# Nanobody substitutions against a bacterial JAB domain-containing protein

The starting design is a nanobody that rests CDR1 and CDR2 against a helix of a bacterial JAB domain-containing protein, while CDR3 reaches the N-terminus and nearby loops. Every structure and binding effect described here is computed rather than measured.

Target sequence: MEGLVFRRANDTRVKVDTLALEQMIAFRQVTARHPEGGGVLLGRFLVDCDDVVVDEVTVPMPGDRQRRLAFYRSRMPHQRIIDIRWRESQGTCQYLGEWHTHPESRPTPSCVDLTDWRRRLREDHFASRSILFLIVGIHEVRGWEGFRHSLEIHSLRQG

Starting design: DVQLVESGGGLVQAGGSLRLSCAASGFALSSYVMYWGRQAPGKGREWVSGILSNGDLTAYASSVKGRFTISRDNAKNTLYLQMNNLKPEDTALYYCARLDYRGGIATDYWGQGTQVTVSS

Structure prediction before any mutation:
């Protein structure tokens, strides 16, 4: 299985490690309906550049809820993992964003997704100036980056 | 040649159990993400459960979580699905699949499937 690389608007990279990719695509929805999977993206910025590495993800956990229109992850179980990984990495592995699944071939965010993403950009606490959002479709994984200042959400290019 | 051959289906009463097998040839199971899917009559395919290439993580559709268990035996190159507390809505053709992800595109390779019928 090959890893996944995206390009940001400034041409720096988002590198999704092979294991993190496998964890997300294991939840692919090969049929329509609701997102069956989702979680948080974890990893780090590289020291010498603005490249981002997604090393780890969380996956569906007890307490997560599925709705007709969206996957709702429980805050506390996923937050515990964020905190543990941050401590074990001595502060280098951090929250990078969110992922969830769509039952379409090439995914696009729904109105519900965009509302949730903008809410996170406004209200959540995070160290970086942006949040990554990945949607796992049947045939493709697509990505977006949202910025806390502007609340703009830009698609990532594969590459 | 890559082949996936499912077995272990049959007729079972509601509340019963079955164990499905998927014998793989032409590749090593441990090198790929593998999953079980199912297709009920007149419906589209449904993903049921998956297992990572290294085996460390298993995943389940919400409809089967807590009742079904995916596992594998690398020495026998065989994938399994243990199905407990079966319900009539679990009636379907069950197939195993290998996920191939290359060039940013996911493609699937499926077996022929094995029929599971759950009577009330």
């Amino acid at each position: 299985m090959e890893g996944l690389v995206f390009r940001r608007a400034n041409d720096t990279r988002v590198k999704v490690d092979t294991l993190a990719l496998e964890q997300m695509i294991a939840f692919r929805q090969v049929t329509a309906r609701h997102p069956e999977g989702g979680g948080v993206l974890l990893g780090r910025f590289l020291v010498d550049c603005d490249d981002v590495v997604v090393d780890e993800v969380t996956v569906p956990m007890p307490g997560d809820r599925q709705r007709r229109l969206a996957f709702y992850r429980s805050r506390m179980p996923h937050q515990r993992i964020i905190d543990i990984r941050w401590r074990e990495s001595q502060g280098t592995c951090q929250y990078l964003g969110e992922w969830h699944t769509h039952p379409e071939s090439r995914p696009t965010p729904s109105c519900v997704d965009l509302t949730d993403w903008r809410r996170r950009l406004r209200e959540d606490h995070f160290a970086s100036r942006s949040i990554l959002f990945l949607i796992v479709g049947i045939h493709e994984v697509r990505g977006w980056e949202g910025f806390r200042h502007s609340l703009e959400i830009h698609s990532l290019r594969q590459g | 040649d890559v082949q996936l051959v499912e077995s272990g289906g049959g007729l079972v009463q509601a509340g019963g159990s079955l164990r499905l097998s998927c014998a793989a040839s032409g590749f090593a199971l441990s090198s790929y993400v593998m999953y079980w899917g199912r297709q009920a009559p007149g419906k589209g395919r449904e993903w049921v459960s998956g297992i990572l290439s290294n085996g460390d993580l298993t995943a389940y559709a919400s409809s089967v979580k807590g009742r079904f268990t995916i596992s594998r035996d690398n020495a026998k190159n065989t994938l399994y699905l243990q199905m407990n507390n079966l319900k009539p809505e679990d009636t379907a053709l069950y197939y195993c699949a290998r996920l191939d992800y290359r060039g940013g595109i996911a493609t699937d390779y499926w077996g022929q499937g094995t029929q599971v019928t759950v009577s009330s």

Numbering is sequential along each chain and follows no antibody scheme. Residues belong to the binder unless marked as the target's.

Val33, Leu52 and Ser53 gather around target Glu22, and Ala59 meets target Phe27. In CDR3, Gly103 and Ala106 make backbone hydrogen bonds, and Asp108 pairs with target Arg28. Each candidate is made from and compared with the parent sequence, meaning the best design so far.

## p.Asn54Asp, p.Ala106Thr and p.Asp108Phe

With a budget only for improved binding, do p.Asn54Asp, p.Ala106Thr and p.Asp108Phe together qualify?

Prediction: They don't; binding drops sharply.

In the parent sequence, Asn54 grazes target Leu19, Ala106 hydrogen-bonds to target His139, and Asp108 forms a salt bridge with target Arg28. Phenylalanine cannot keep that bridge, but no reliable pose emerges to apportion the blame.

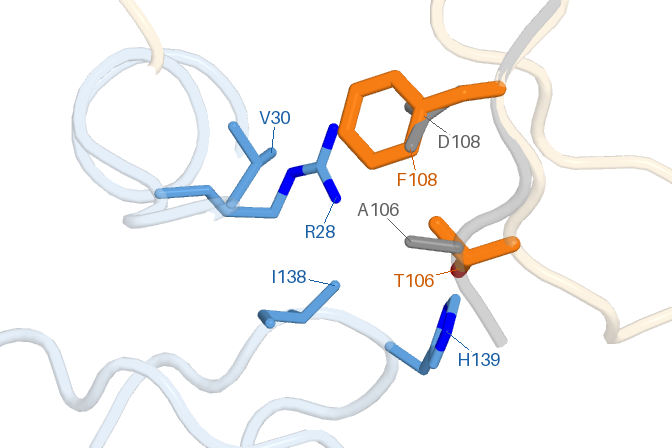
Here p.Ala106Thr and p.Asp108Phe are overlaid on the parent pose, with old side chains gray, new ones orange, and target Arg28, Val30, Ile138 and His139 blue. The close-ups each come from a single predicted structure, whose polar contacts are dashed; the text follows the consensus of the predictions, so the two can differ.

## p.Ala106Val and p.Asp108Phe

What do p.Ala106Val and p.Asp108Phe mean for target engagement?

Prediction: Probably much weaker engagement.

The binder's placement is uncertain even with Asn54 intact. Branched valine may crowd target His139, and phenylalanine again removes the charge facing target Arg28.

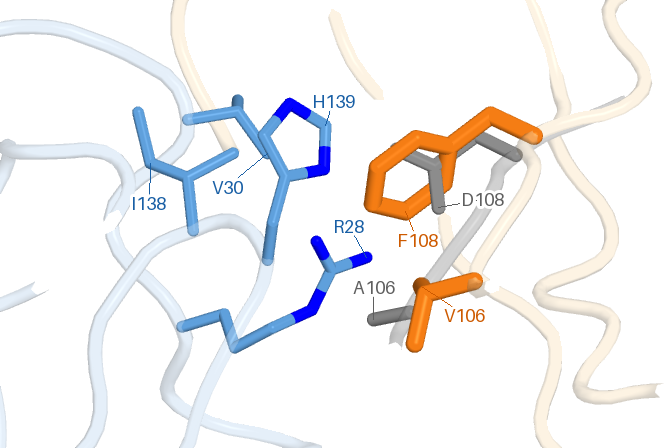
The parent pose carries p.Ala106Val and p.Asp108Phe near target Arg28 and His139.

## p.Ala59Met, p.Ala106Ser and p.Asp108Trp

Is complex formation favoured or disfavoured by p.Ala59Met, p.Ala106Ser and p.Asp108Trp?

Prediction: Strongly disfavoured.

The alanines lying against target Phe27 and His139 become longer and more polar, respectively, and no dependable complex results. Like the preceding candidates, this one alters both Ala106 and Asp108, leaving their effects entangled.

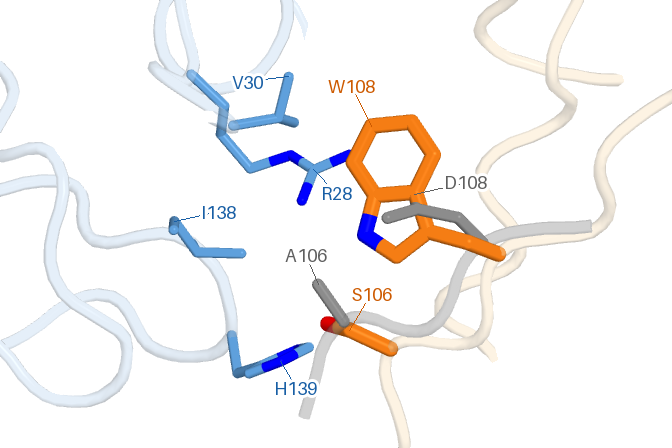
An overlay on the parent pose shows p.Ala106Ser and p.Asp108Trp beside target Arg28 and His139.

## p.Asp108Lys

If only better binders merit the expense, does p.Asp108Lys qualify?

Prediction: It doesn't; binding falls steeply.

Lysine puts a positive charge where aspartate pairs with positive target Arg28. Its contacts are unresolved, but losing the salt bridge would fit the results with lysine, phenylalanine and tryptophan alike.

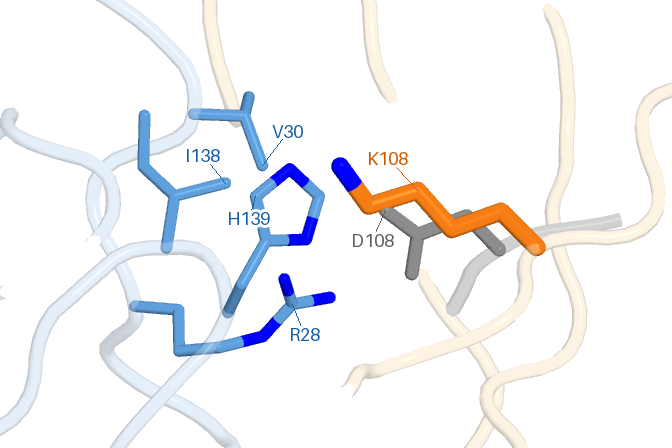
Target Arg28 and Val30 appear with p.Asp108Lys, laid onto the parent pose.

## p.Ser53Asn and p.Tyr101Met

How does target engagement respond to p.Ser53Asn and p.Tyr101Met?

Prediction: It probably weakens greatly.

Ser53 hydrogen-bonds to target Glu22 through both backbone and side chain, while Tyr101 lies against target Met1 and Leu21. The candidate has no clear pose; losing either the compact hydroxyl donor or the aromatic ring could be responsible.

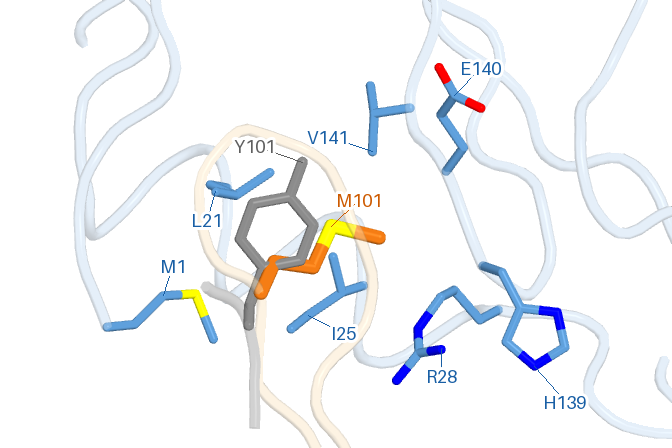
The substitution p.Tyr101Met is shown among target Met1, Leu21, Ile25 and Val141.

## p.Gly104Thr

Does p.Gly104Thr favour or disfavour complex formation?

Prediction: It strongly disfavours it.

Gly104 only brushes target His139, Glu140 and Gln158. Threonine adds bulk and restricts the backbone, which may strain CDR3 in this parent sequence. With no trustworthy pose, the contacts leave the loss unexplained.

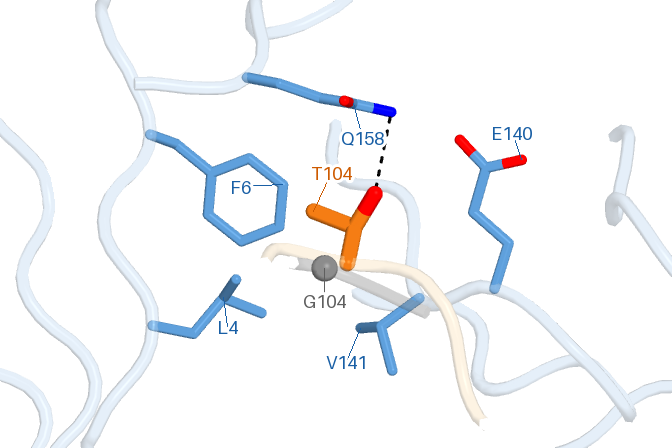
Target Leu4, Phe6, Val141 and Gln158 are drawn around p.Gly104Thr.

## p.Leu57His

Does p.Leu57His earn a place in a budget reserved for stronger binding?

Prediction: It doesn't; binding goes far down.

Leu57 in CDR2 makes a hydrophobic contact with target Val59. Histidine's rigid, polar ring may fit poorly here, although its position cannot be established.

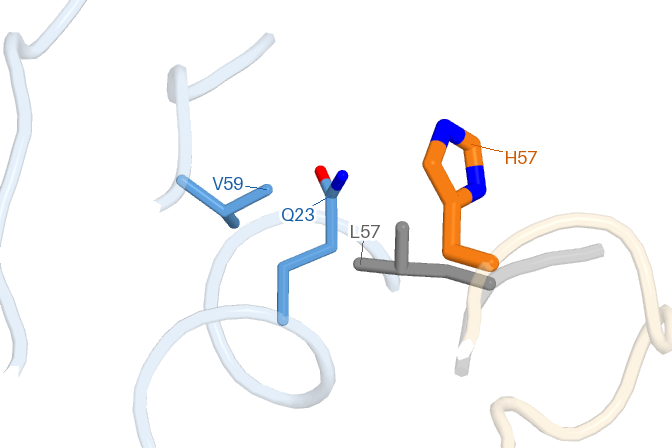
This view shows p.Leu57His with target Gln23 and Val59.

## p.Tyr101Trp and p.Ala106Tyr

What follows for target engagement from p.Tyr101Trp and p.Ala106Tyr?

Prediction: Probably far weaker engagement.

Larger aromatic groups replace the side chains touching target Met1, Leu21 and His139, and the binder finds no convincing placement. Either could crowd CDR3 off the surface.

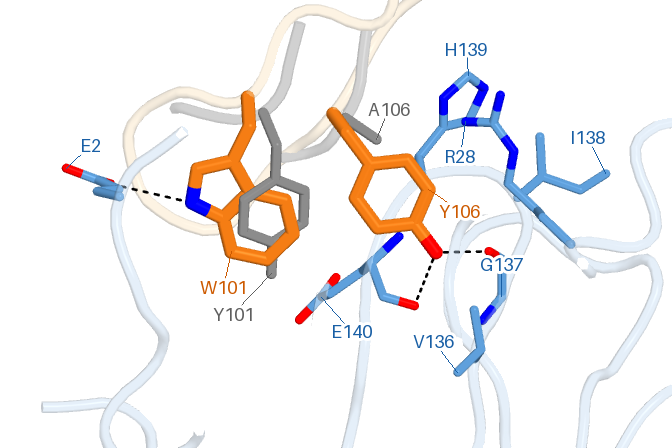
Both p.Tyr101Trp and p.Ala106Tyr appear with target Glu2, Arg28 and His139.

## p.Gly103Thr

Is the complex favoured or disfavoured by p.Gly103Thr?

Prediction: Heavily disfavoured.

The Gly103 backbone hydrogen-bonds to target Glu2. The new contacts are uncertain, but glycine allows backbone angles that threonine resists, so the loop may lose its shape.

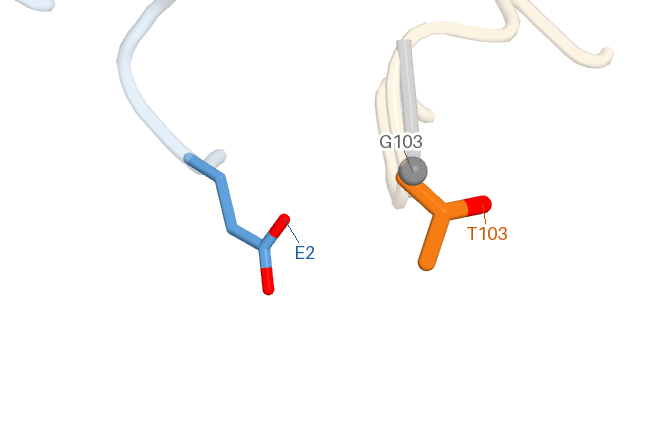
Target Glu2 is shown beside p.Gly103Thr.

## p.Ser53Arg

With funds only for binding gains, does p.Ser53Arg qualify?

Prediction: It doesn't; binding declines severely.

Arginine could in principle pair with target Glu22, yet no credible pose supports this. Serine's short-range hydrogen bonds seem to matter more than an opposite charge.

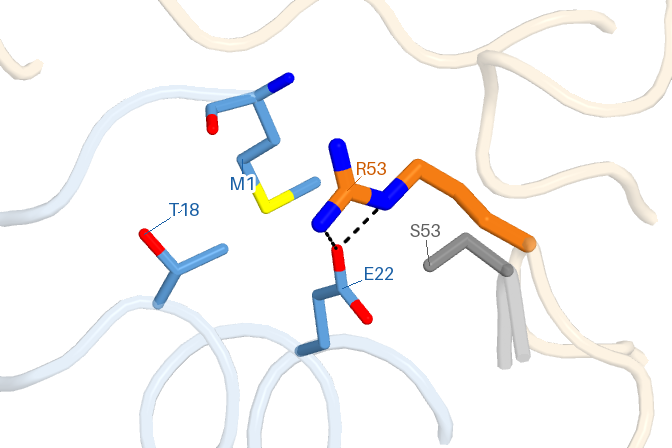
The close-up places p.Ser53Arg near target Met1, Thr18 and Glu22.

## p.Ser53Thr

What is the consequence of p.Ser53Thr for target engagement?

Prediction: Probably weaker engagement.

Threonine keeps a hydroxyl that could reach target Glu22, perhaps explaining why it costs less than arginine. The pose is still doubtful, and the extra methyl may disturb the hydrogen-bond geometry.

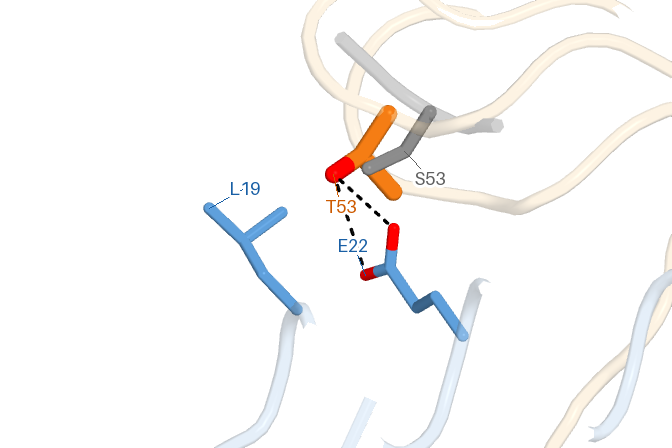
Target Leu19 and Glu22 accompany p.Ser53Thr.

## p.Leu52Thr, p.Leu57Thr and p.Gly104Thr

Is complex formation favoured or disfavoured by p.Leu52Thr, p.Leu57Thr and p.Gly104Thr?

Prediction: Favoured.

Thr52 keeps leucine's contacts with target Glu22 and Gln23. Thr57 leaves target Val59 for the helix, touching target Gln23 and Phe27 and hydrogen-bonding to the glutamine. Threonine's hydroxyl and methyl suit such a mixed polar and aromatic patch. Where glycine barely reaches, Thr104 rests against target Phe6, hydrogen-bonds to target Gln158 and pairs backbones with target Val141.

Elsewhere, Val33 gains target Ile25 and Ala26, and Tyr35 hydrogen-bonds to target Arg28. Tyr101 loses target Leu21, and Gly103 its bond to target Glu2. Since p.Gly104Thr alone fares badly, the CDR2 changes probably contribute. All three substitutions enter the parent sequence.

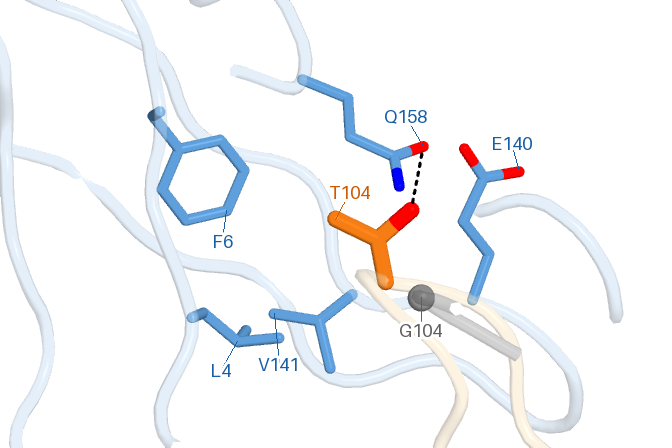
Here p.Gly104Thr is seen with target Phe6, Val141 and Gln158.

## p.Val33Tyr, p.Ser53Phe and p.Gly103His

When only improved binding justifies the cost, do p.Val33Tyr, p.Ser53Phe and p.Gly103His qualify?

Prediction: They don't; binding plunges.

Rings replace Val33 against the target helix, Ser53 at target Glu22, and Gly103 near target Leu4 and Gln158. No reliable arrangement emerges; crowding and loss of the serine hydroxyl are both plausible causes.

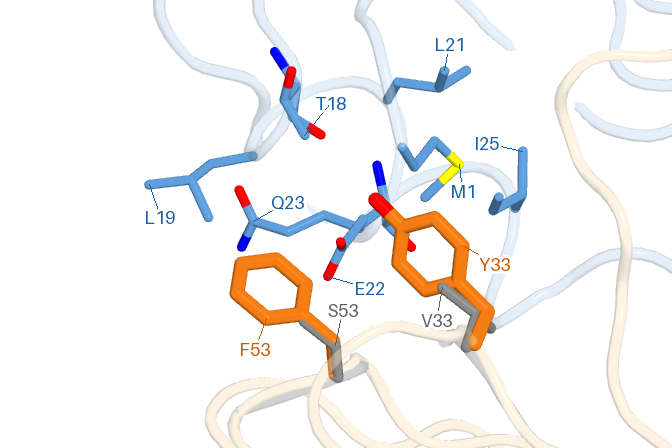
Superimposed on the parent pose, p.Val33Tyr and p.Ser53Phe appear with target Leu19, Glu22 and Ile25.

## p.Thr52Val and p.Tyr101Asn

How do p.Thr52Val and p.Tyr101Asn affect target engagement?

Prediction: Engagement is probably much weaker.

Valine keeps threonine's shape but lacks its hydroxyl beside target Glu22 and Gln23. Small, polar asparagine is unlikely to cover target Met1, Ile25 and Val141 as Tyr101 does. The pose is unresolved, and neither change is tested alone.

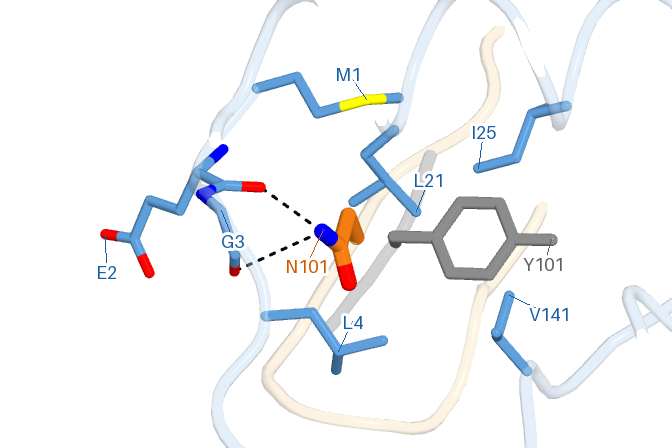
Target Met1, Leu21, Ile25 and Val141 frame p.Tyr101Asn.

## p.Leu99Ile and p.Thr104Glu

Do p.Leu99Ile and p.Thr104Glu favour or disfavour the complex?

Prediction: They strongly disfavour it.

Isoleucine reshapes a side chain near target Ile25 and Arg28. Glutamate brings a charge to where Thr104 touches target Phe6 and Gln158. Burying it beside an aromatic ring may be costly, though no firm pose confirms this.

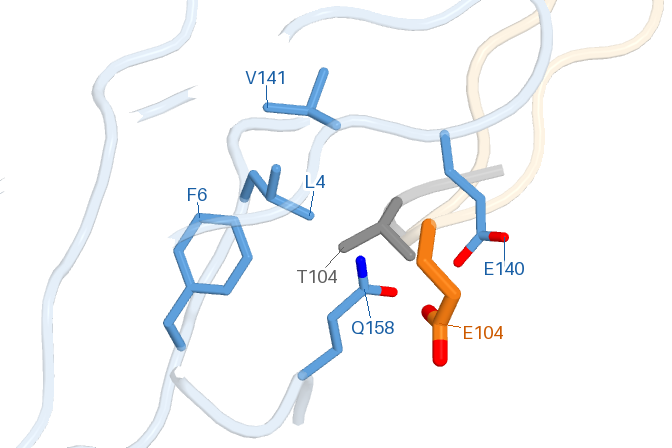
The view centres on p.Thr104Glu with target Phe6, Glu140 and Gln158.

## p.Gly103Ser

On a budget limited to binding improvements, does p.Gly103Ser qualify?

Prediction: It doesn't; binding is greatly reduced.

Gly103 now only skims target Leu4 and Gln158, and serine cannot be placed reliably, so contacts explain little. Together with the threonine and histidine results, this suggests a need for glycine's backbone freedom.

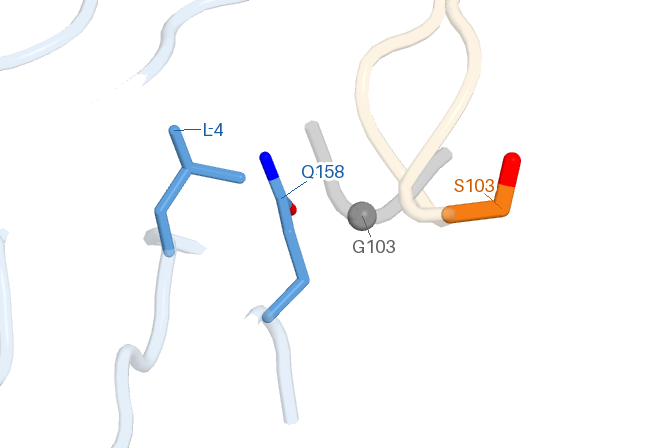
Target Leu4 and Gln158 are drawn with p.Gly103Ser.

## p.Leu99Ile and p.Ala106Leu

What happens to target engagement with p.Leu99Ile and p.Ala106Leu?

Prediction: Probably stronger engagement.

Leu106 keeps alanine's backbone pairing with target His139 and also reaches target Ile25 and Val141, hydrophobic partners well suited to leucine. Ile99 touches target Ile25. Trp47 trades target Phe27 for His34, and Tyr101 regains target Leu21, while Val33 loses target Ala26 and Tyr35 its bond to target Arg28.

Leucine's extra packing is a plausible cause, though it is not isolated. Earlier Ala106 replacements all accompany changes to Asp108 or Tyr101, so they do not show that alanine is required. Both substitutions join the parent sequence.

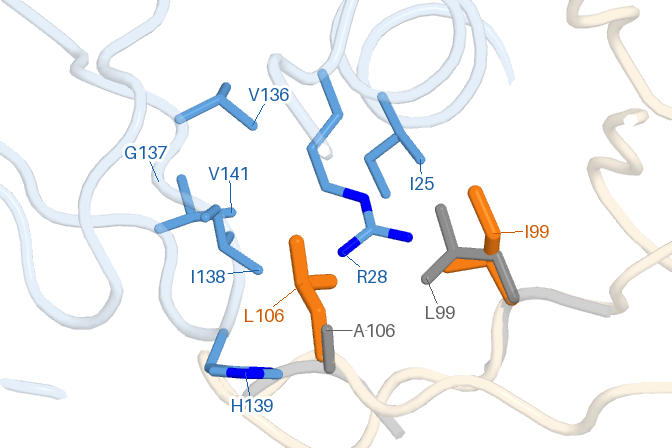
The pair p.Leu99Ile and p.Ala106Leu is shown with target Ile25, Arg28, His139 and Val141.

## p.Thr104Gly

Is complex formation favoured or disfavoured by p.Thr104Gly?

Prediction: Favoured.

Glycine gives up threonine's contacts with target Leu4, Phe6 and Gln158 but keeps the backbone hydrogen bond to target Val141. Arg102 gains a contact with target Glu2. A freer loop may settle better, which would also fit the poor result for p.Gly104Thr alone. Glycine is carried forward.

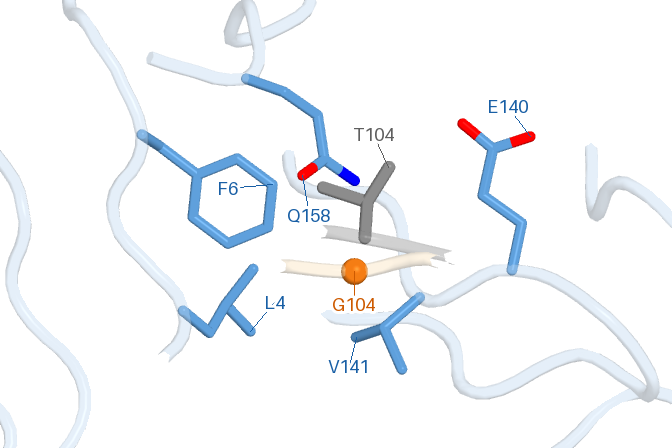
Target Leu4, Phe6, Val141 and Gln158 appear around p.Thr104Gly.

## The resulting design

The best design carries p.Leu52Thr, p.Leu57Thr, p.Leu99Ile and p.Ala106Leu. Its predicted binding is far better than the starting design's, and its interface is modelled with confidence.

Final sequence: DVQLVESGGGLVQAGGSLRLSCAASGFALSSYVMYWGRQAPGKGREWVSGITSNGDTTAYASSVKGRFTISRDNAKNTLYLQMNNLKPEDTALYYCARIDYRGGILTDYWGQGTQVTVSS

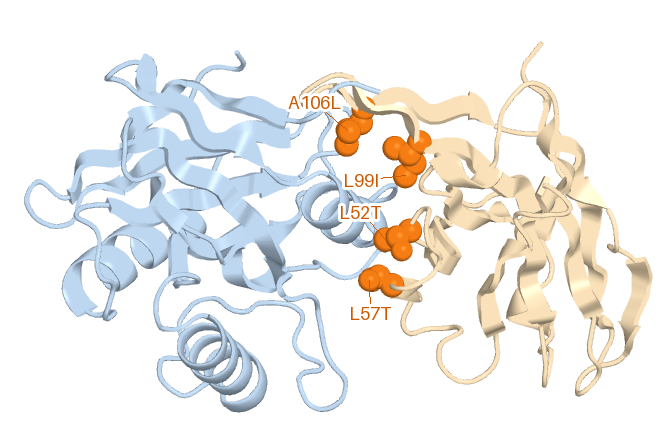
The whole final complex shows the target in pale blue, the binder in pale orange and side chains differing from the start as orange spheres.

## What this target wants from a binder

Along the target helix, the predictions favour compact side chains: Ser53 hydrogen-bonding to target Glu22, Thr52 and Thr57 beside target Gln23, and Val33 and Ala59 supplying nonpolar contact.

In CDR3, they favour aromatic Tyr101 and aliphatic Ile99 and Leu106 around target Ile25, with acidic Asp108 opposite target Arg28. The backbones of Gly103, Gly104 and Leu106 pair with target Glu2, Val141 and His139, respectively.

They weigh against removing the negative charge at binder position 108, enlarging Ser53, placing histidine at 57 or adding side chains to the two glycines. Replacing Tyr101 also looks risky, although that evidence comes only from combined substitutions.